Researcher: The site on this bacterial SnoaL-like domain-containing protein mixes aromatic and aliphatic side chains with charged groups and exposed backbone. How does a minibinder cover the greasy parts without stranding the polar ones?

The target sequence is MKCTVVILLGLFLAGCEPAKVDTAAETAAVNAVLDSYMQAVVNEDMEAYSENVAHDAAMVNFGGFGDPISGWAALQDVMEQQNAALSETHIEVRDLDIHVSPDGKLAWATCLWTLTAKMGEDPITLSLRCTWVLEKRADKWVIVHFHKSMAAG

The starting binder is FALFSSSSDDDGDKPFRVFLFLFNDKNQLVDIDMKSFDTLDEAKEYIEEMDKKGRLKPKGSSREATIRYFNVFDKNGKLHIQEKSKKR

Modelled complex:
């Protein structure tokens, strides 16, 4: 947000106009966060995962199965269980689409994942529909919500 | 991405969580069921019972699915057991 101060005849007039959002730059920044998040899932890297996701106590996320995941502590536990249970995770991303709000402080993204991994020696494959919501906090985009789903079969 | 979930209605005092991985006839993972136990021995007994049963009906589904894998975690997230079903 750009603020212009105008001094006129002994009066202070502080006009704040919203800063022009560079949508291409913000889209690229959101894309970089999503790439880092996906790489963290692939690499089972909880430090990198933690850097891209908010740690709000009120945050809720929806995984591929089961109940909503409330808060960072629960999400960390779920991801550590996943990392312990799976190996050789790969993600193919298709149809990534990123939207940034007019004020540049909210974003959402959708894509399709083909996730492959092994449980023990056996392959598993999941076809996931992915949604993320992101906020820009202190000039850094972080994921504040994700929702993964599969078609009912 | 999160494959697993924590059940808010589960008994929080029971430290051993057993996850059952359910697959359809197209060999696709369609559900993960969870139940908690006081001891690892109870969790192992449950796995043996479910392995003999072999199939369950996922919540909200009219079709049975095959139990193919069992995981047991403790409350600290340590994986104690990862076993494949003996019958497919």

Modeller: At the start, the binder's N-terminal loop sits among the target's hydrophobic residues, while its strands lie against target Phe65, Gln81, Met119 and Asp122. Every structure and outcome here is computed rather than measured.

Researcher: Tell me what the first step does to affinity: binder phenylalanine 1 to glycine, isoleucine 32 to serine, tyrosine 69 to phenylalanine and glutamine 82 to proline.

Modeller: It lowers predicted affinity sharply, leaving no reliable pose. In the starting design, our baseline, Phe1 nestles against target Trp113, Leu115, Leu126 and Leu128, and Ile32 meets target Phe65. Binder Tyr69 and Gln82 hydrogen-bond to the target's backbone. Much of that chemistry goes at once, so no single edit takes the blame.

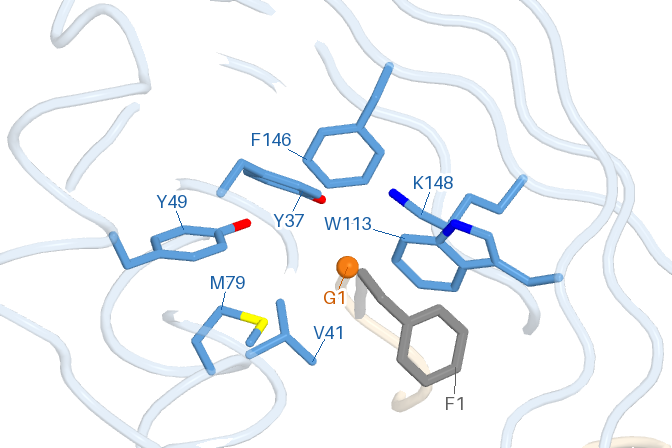
Phenylalanine 1 to glycine near target Tyr37, Trp113 and Phe146, with the old side chain gray, the new orange and target residues blue. Only one of the repeated predictions is pictured each time, with dashes for its possible hydrogen bonds; the text goes by what most predictions agree on, which may be fewer bonds.

Researcher: Say whether this hurts or helps: leucine 29 to phenylalanine, aspartate 31 to leucine, phenylalanine 73 to lysine and arginine 88 to glutamate.

Modeller: It hurts predicted binding badly, again without a trustworthy pose. Binder Leu29 normally rests on target Phe65 and Leu126, Phe73 on target Gln81 and Ala84, and Arg88 pairs with target Asp122. Crowding, lost packing or charge repulsion could each contribute.

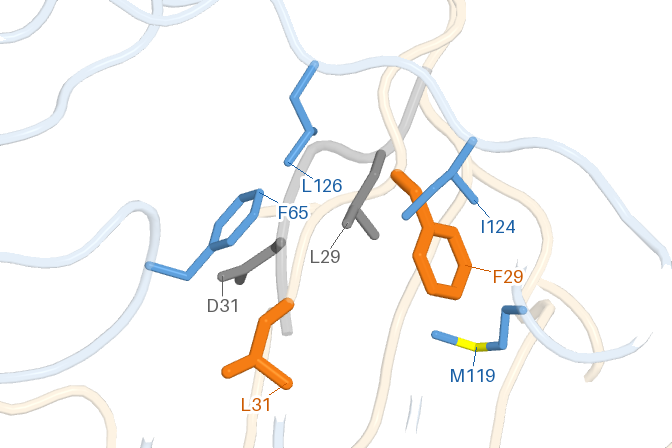
Leucine 29 to phenylalanine and aspartate 31 to leucine, overlaid on the earlier pose near target Phe65, Ile124 and Leu126.

Researcher: Label glycine 77 to serine as gain, loss or neutral.

Modeller: A predicted gain, and it becomes the baseline. The binder's loop glycine has no lasting contact, whereas serine hydrogen-bonds to the backbone of target Asp77. A side chain here may both reach the target and steady the loop, although binder Phe23 loses its hold on target Ile124.

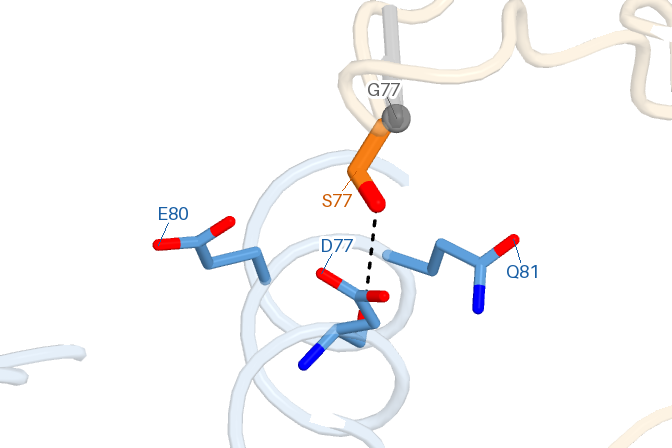
Glycine 77 to serine beside target Asp77, Glu80 and Gln81.

Researcher: Gain, loss or no change from isoleucine 32 to valine?

Modeller: Essentially no predicted change, so isoleucine stays. Both residues reach target Phe65 from the binder's second strand, suggesting that isoleucine's extra carbon is dispensable.

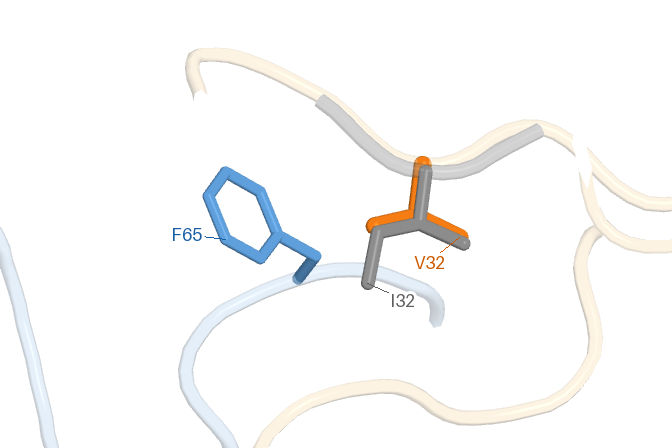
Isoleucine 32 to valine beside target Phe65.

Researcher: Is this likely to hurt: phenylalanine 1 to aspartate, phenylalanine 4 to serine, lysine 59 to leucine and phenylalanine 73 to valine?

Modeller: Yes, the predicted loss is large. Binder Asp1 hydrogen-bonds to target Tyr37 and Tyr49 and pairs with Lys148, but gives up the ring's contacts with Trp113, Leu115 and Leu128. Binder Ser4 and Val73 no longer lie against target Gln81. The new polar bonds may not repay the lost packing and the cost of stripping water from a charge, though no edit is isolated.

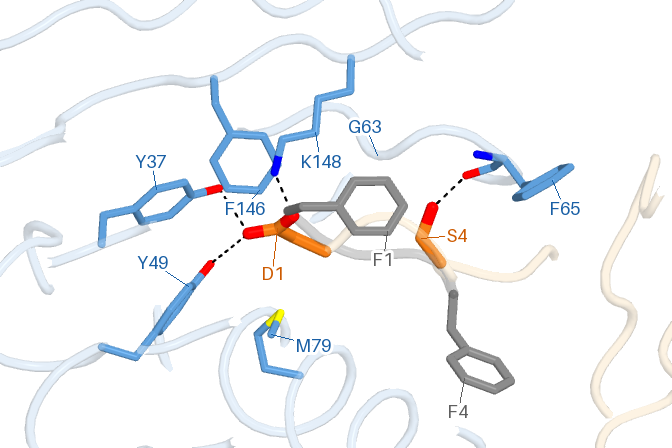
Phenylalanine 1 to aspartate and phenylalanine 4 to serine near target Tyr37, Tyr49, Phe65 and Lys148.

Researcher: What does isoleucine 32 to phenylalanine do to affinity?

Modeller: It leaves predicted affinity about the same and is not kept. The ring retains target Phe65 and reaches Gly66, while binder Gln82 loses its hydrogen bond to target Gly120. Position 32 seems to accept hydrophobic side chains of quite different sizes.

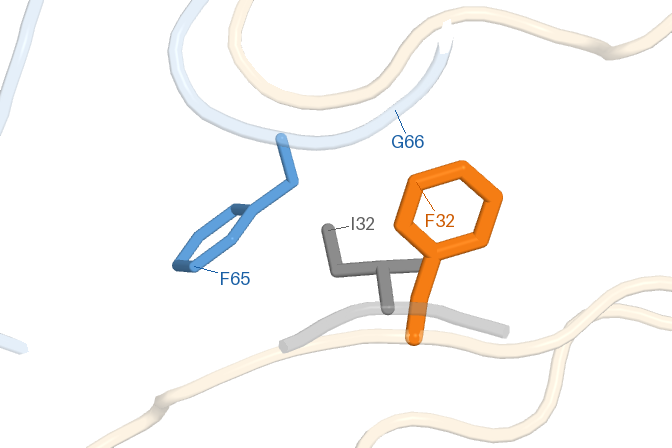
Isoleucine 32 to phenylalanine beside target Phe65 and Gly66.

Researcher: Does this set hurt or help: phenylalanine 4 to serine, phenylalanine 19 to methionine, phenylalanine 21 to tyrosine and arginine 63 to tyrosine?

Modeller: It hurts predicted binding. Binder residue 4 trades the helical face of target Gln81, Gln82 and Ala85 for Ile69, Val78 and a hydrogen bond to the Phe65 backbone. Binder Met19 only grazes target Gln81, Tyr21 still meets target Met119, and position 63 stays clear. Thinner coverage of that helix is one possible cause.

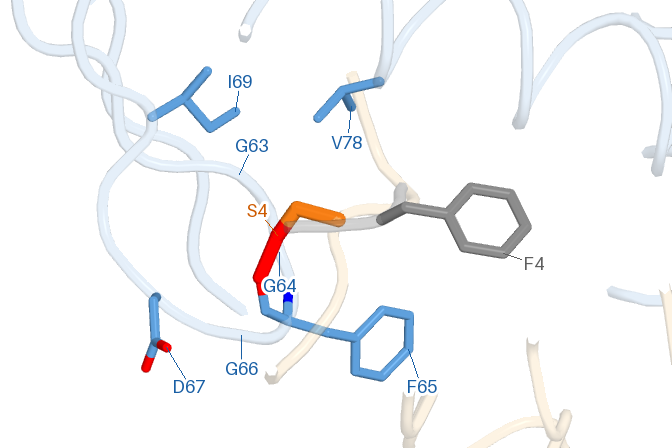
Phenylalanine 4 to serine near target Phe65, Ile69 and Val78.

Researcher: How would you label alanine 2 to serine, proline in place of serine 5, isoleucine 32 to valine and tyrosine 69 to phenylalanine?

Modeller: A predicted gain, and all four enter the baseline. Binder Ser2 keeps the backbone hydrogen bond to target Gly64 and contacts Val78 instead of Phe146. Binder Pro5 gives up a bond to the target Asp67 backbone but may stiffen the loop. Binder Phe69 still lies against target Met119 and Asp122, without tyrosine's hydrogen bonds. The contacts don't readily explain the gain, and Val32 alone is neutral.

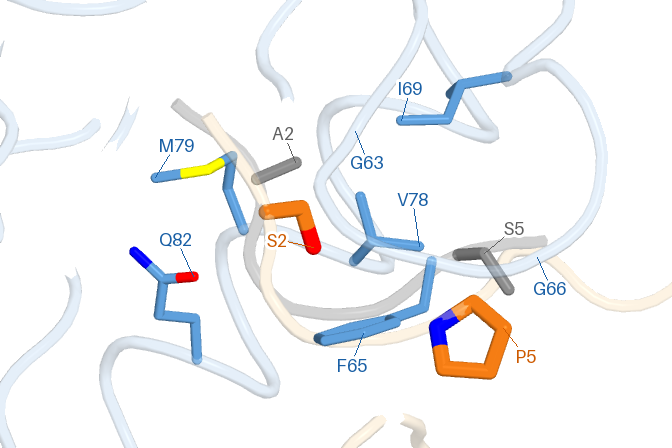
Alanine 2 to serine and serine 5 to proline near target Phe65, Gly66 and Val78.

Researcher: Gain, loss or no change from leucine 29 to alanine, valine 30 to leucine, aspartate 31 to phenylalanine and valine 32 to leucine?

Modeller: A large predicted loss. Binder Ala29 only brushes target Phe65 and Leu126, where leucine fits snugly. The larger residues at 30 and 31 add no firm contact, and Leu32 simply keeps target Phe65. Shrinking residue 29 is a suspect, but the edited strand could also matter.

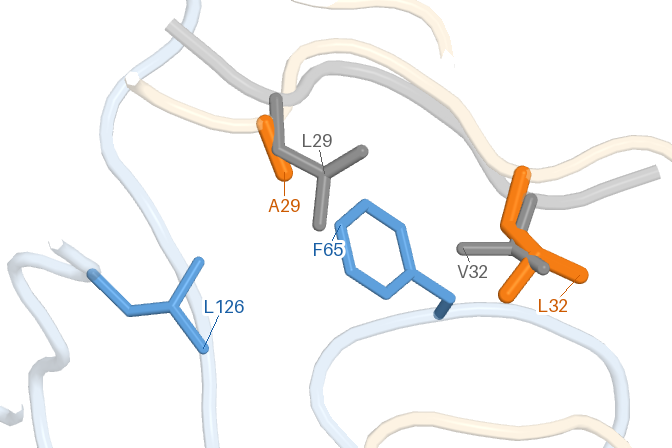
Leucine 29 to alanine and valine 32 to leucine near target Phe65 and Leu126.

Researcher: Is glutamate 45 to lysine likely to hurt the interaction?

Modeller: No, the predicted interaction stays about the same, and so does the baseline. This position in the binder's helix makes no steady contact with either charge, which probably explains the indifference.

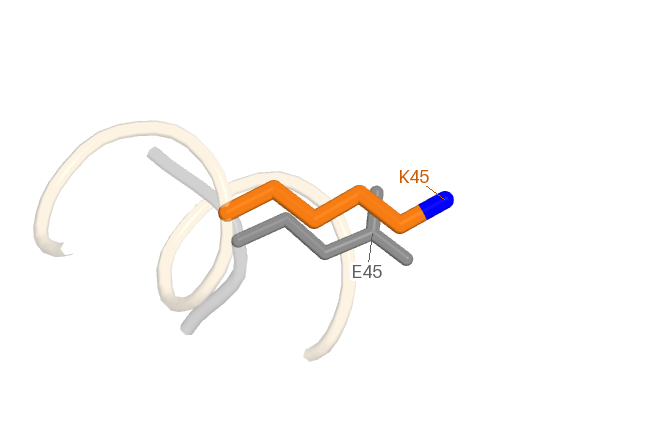
Glutamate 45 to lysine, with no target residue near enough to draw.

Researcher: Tell me what glutamine 82 to leucine does to affinity.

Modeller: It lowers predicted affinity greatly, and no dependable pose remains. From the binder's fourth strand, Gln82 hydrogen-bonds to the backbone of target Ala85 and Gly120 while resting on Met119. Leucine has similar bulk but no amide, so the likely trouble is leaving that backbone without a polar partner.

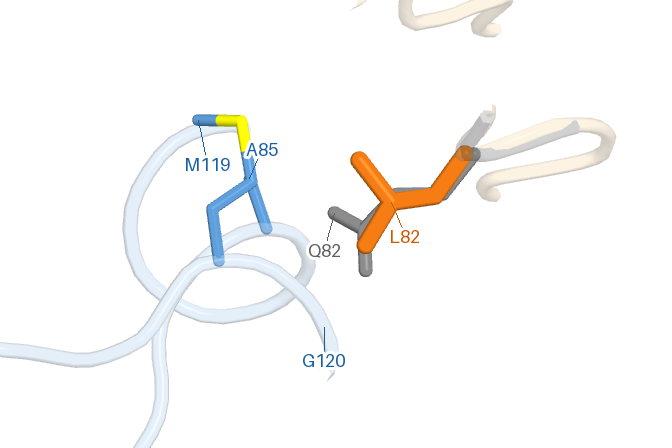
Glutamine 82 to leucine, overlaid on the earlier pose near target Ala85, Met119 and Gly120.

Researcher: Say whether these hurt or help: aspartate 10 to glutamate, serine 36 to alanine, proline 58 to threonine and serine 77 to alanine.

Modeller: Neither, by prediction, and none is kept. The first three have no lasting target contact. Binder Ala77 exchanges the hydrogen bond to target Asp77 for packing against Glu80 and Gln81. Serine's earlier benefit may therefore come from having a small side chain there, more than from its hydroxyl.

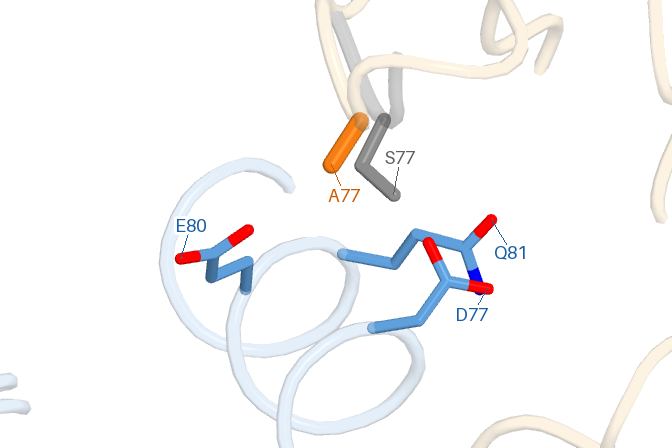
Serine 77 to alanine beside target Asp77, Glu80 and Gln81.

Researcher: Label this one: proline 5 to isoleucine, serine 6 to valine, phenylalanine 19 to leucine and valine 32 to tyrosine.

Modeller: A large predicted loss. Binder Ile5 and Tyr32 both reach target Gly66, but Val6 leaves target Ile69 and Leu19 leaves target Gln81. Binder Arg17 also loses its salt bridge to target Asp77. A loosened grip along that helix may outweigh the added contacts, though I can't separate the edits.

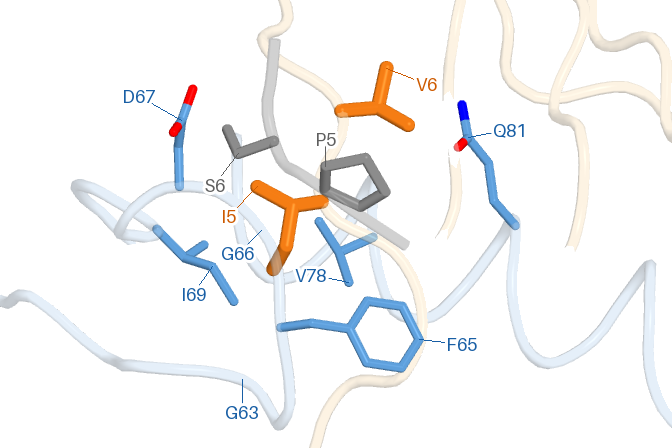
Proline 5 to isoleucine and serine 6 to valine near target Gly66, Asp67, Ile69 and Val78.

Researcher: Gain, loss or no change from leucine 3 to valine, aspartate 31 to asparagine, phenylalanine 69 to tyrosine and glutamine 82 to leucine?

Modeller: Predicted binding falls steeply. Binder Val3 no longer reaches target Leu86, while Asn31 settles against target Phe65 and Tyr69 regains a hydrogen bond to target Asp122. Binder Leu82 keeps target Met119 but makes no hydrogen bond. That edit is damaging alone, so it could account for this result.

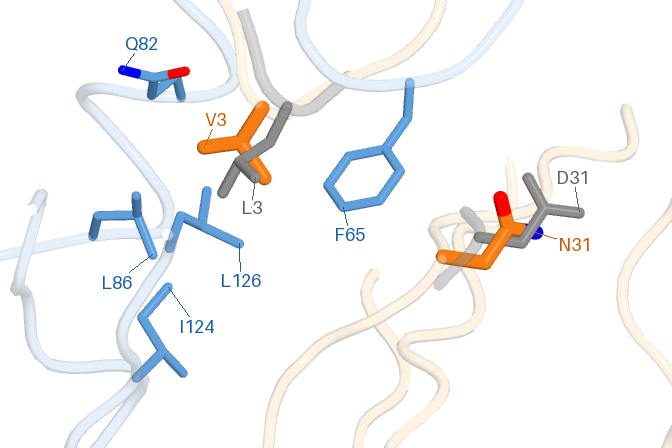
Leucine 3 to valine and aspartate 31 to asparagine near target Phe65, Gln82 and Leu86.

Researcher: Is asparagine 71 to phenylalanine likely to hurt?

Modeller: No, predicted binding holds about level, and asparagine stays. The ring lies firmly on target Ala85 and Met119, which asparagine only skims. However, binder Gln82 loses its contacts with those same residues, keeping its bond to target Gly120. It looks like an even trade between neighbours.

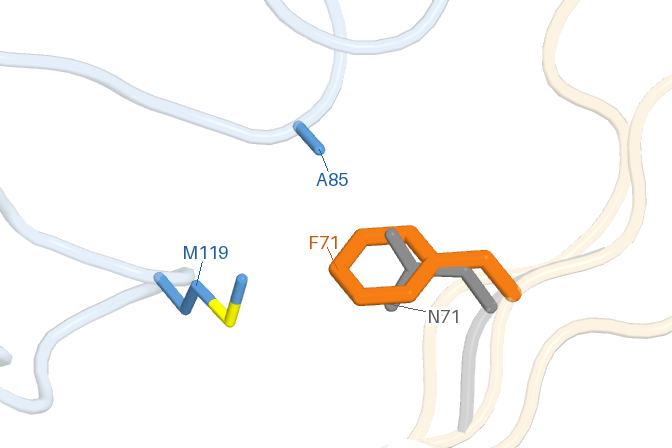
Asparagine 71 to phenylalanine beside target Ala85 and Met119.

Researcher: What does phenylalanine 19 to tyrosine do to affinity?

Modeller: Predicted affinity is about unchanged, so the baseline stands. The ring on the binder's first strand still covers target Gln81 and now hydrogen-bonds to it too. That bond may merely replace one with water.

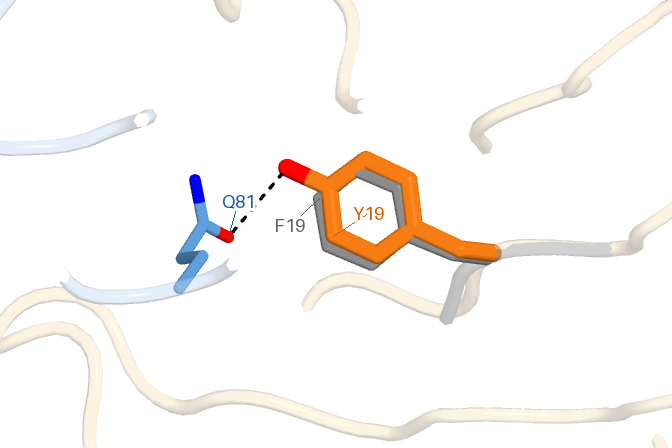
Phenylalanine 19 to tyrosine beside target Gln81.

Researcher: Does phenylalanine 21 to tyrosine hurt or help?

Modeller: It hurts predicted binding and is not kept. Both rings contact target Met119, but the hydroxyl finds no hydrogen-bond partner on the target, and binder Phe73 slips off target Ala84. An unpaired polar group beside methionine may be costly. This edit could also explain the earlier loss in the set containing it.

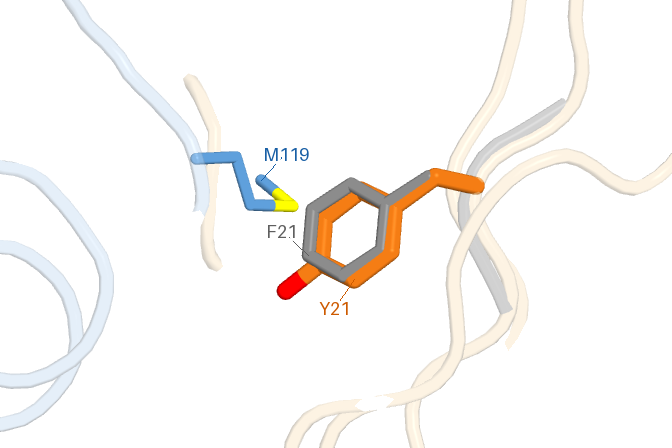
Phenylalanine 21 to tyrosine beside target Met119.

Researcher: Which design comes out best overall?

Modeller: The one carrying Ser2, Pro5, Val32, Phe69 and Ser77. Its predicted binding is far better than the start's, with a confidently modelled interface.

Its sequence is FSLFPSSSDDDGDKPFRVFLFLFNDKNQLVDVDMKSFDTLDEAKEYIEEMDKKGRLKPKGSSREATIRFFNVFDKNSKLHIQEKSKKR

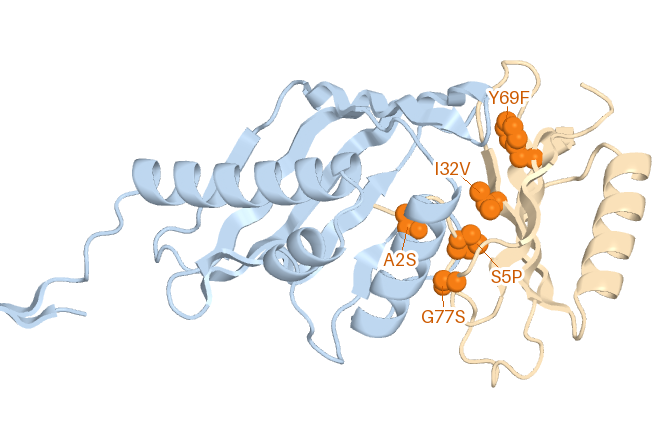
The final complex, with the target pale blue, the binder pale orange and side chains that differ from the start as orange spheres.

Researcher: So what does this target want from a binder?

Modeller: The predictions favor hydrophobic packing secured by a few bonds to the target's backbone. Binder Phe1 sits among target Trp113, Leu115, Leu126 and Leu128, Leu3 and Leu29 meet target Phe65, and Phe4, Phe19 and Phe73 cover target Gln81. Shrinking these accompanies predicted losses, though always alongside other edits.

Single edits give firmer guidance. They favor binder glutamine at 82, bonding to the target backbone at Ala85 and Gly120, phenylalanine at 21 against target Met119, and serine over glycine at 77, where alanine also seems tolerated. Binder position 32 accepts valine, isoleucine or phenylalanine, and 19 accepts phenylalanine or tyrosine. Ser2, Pro5 and Phe69 are supported only as a group.

The predictions argue against leucine at binder position 82, tyrosine at 21 and, less certainly, stripping the N-terminal loop of its aromatic rings. An added contact is not enough in itself, especially when it displaces one the binder already makes.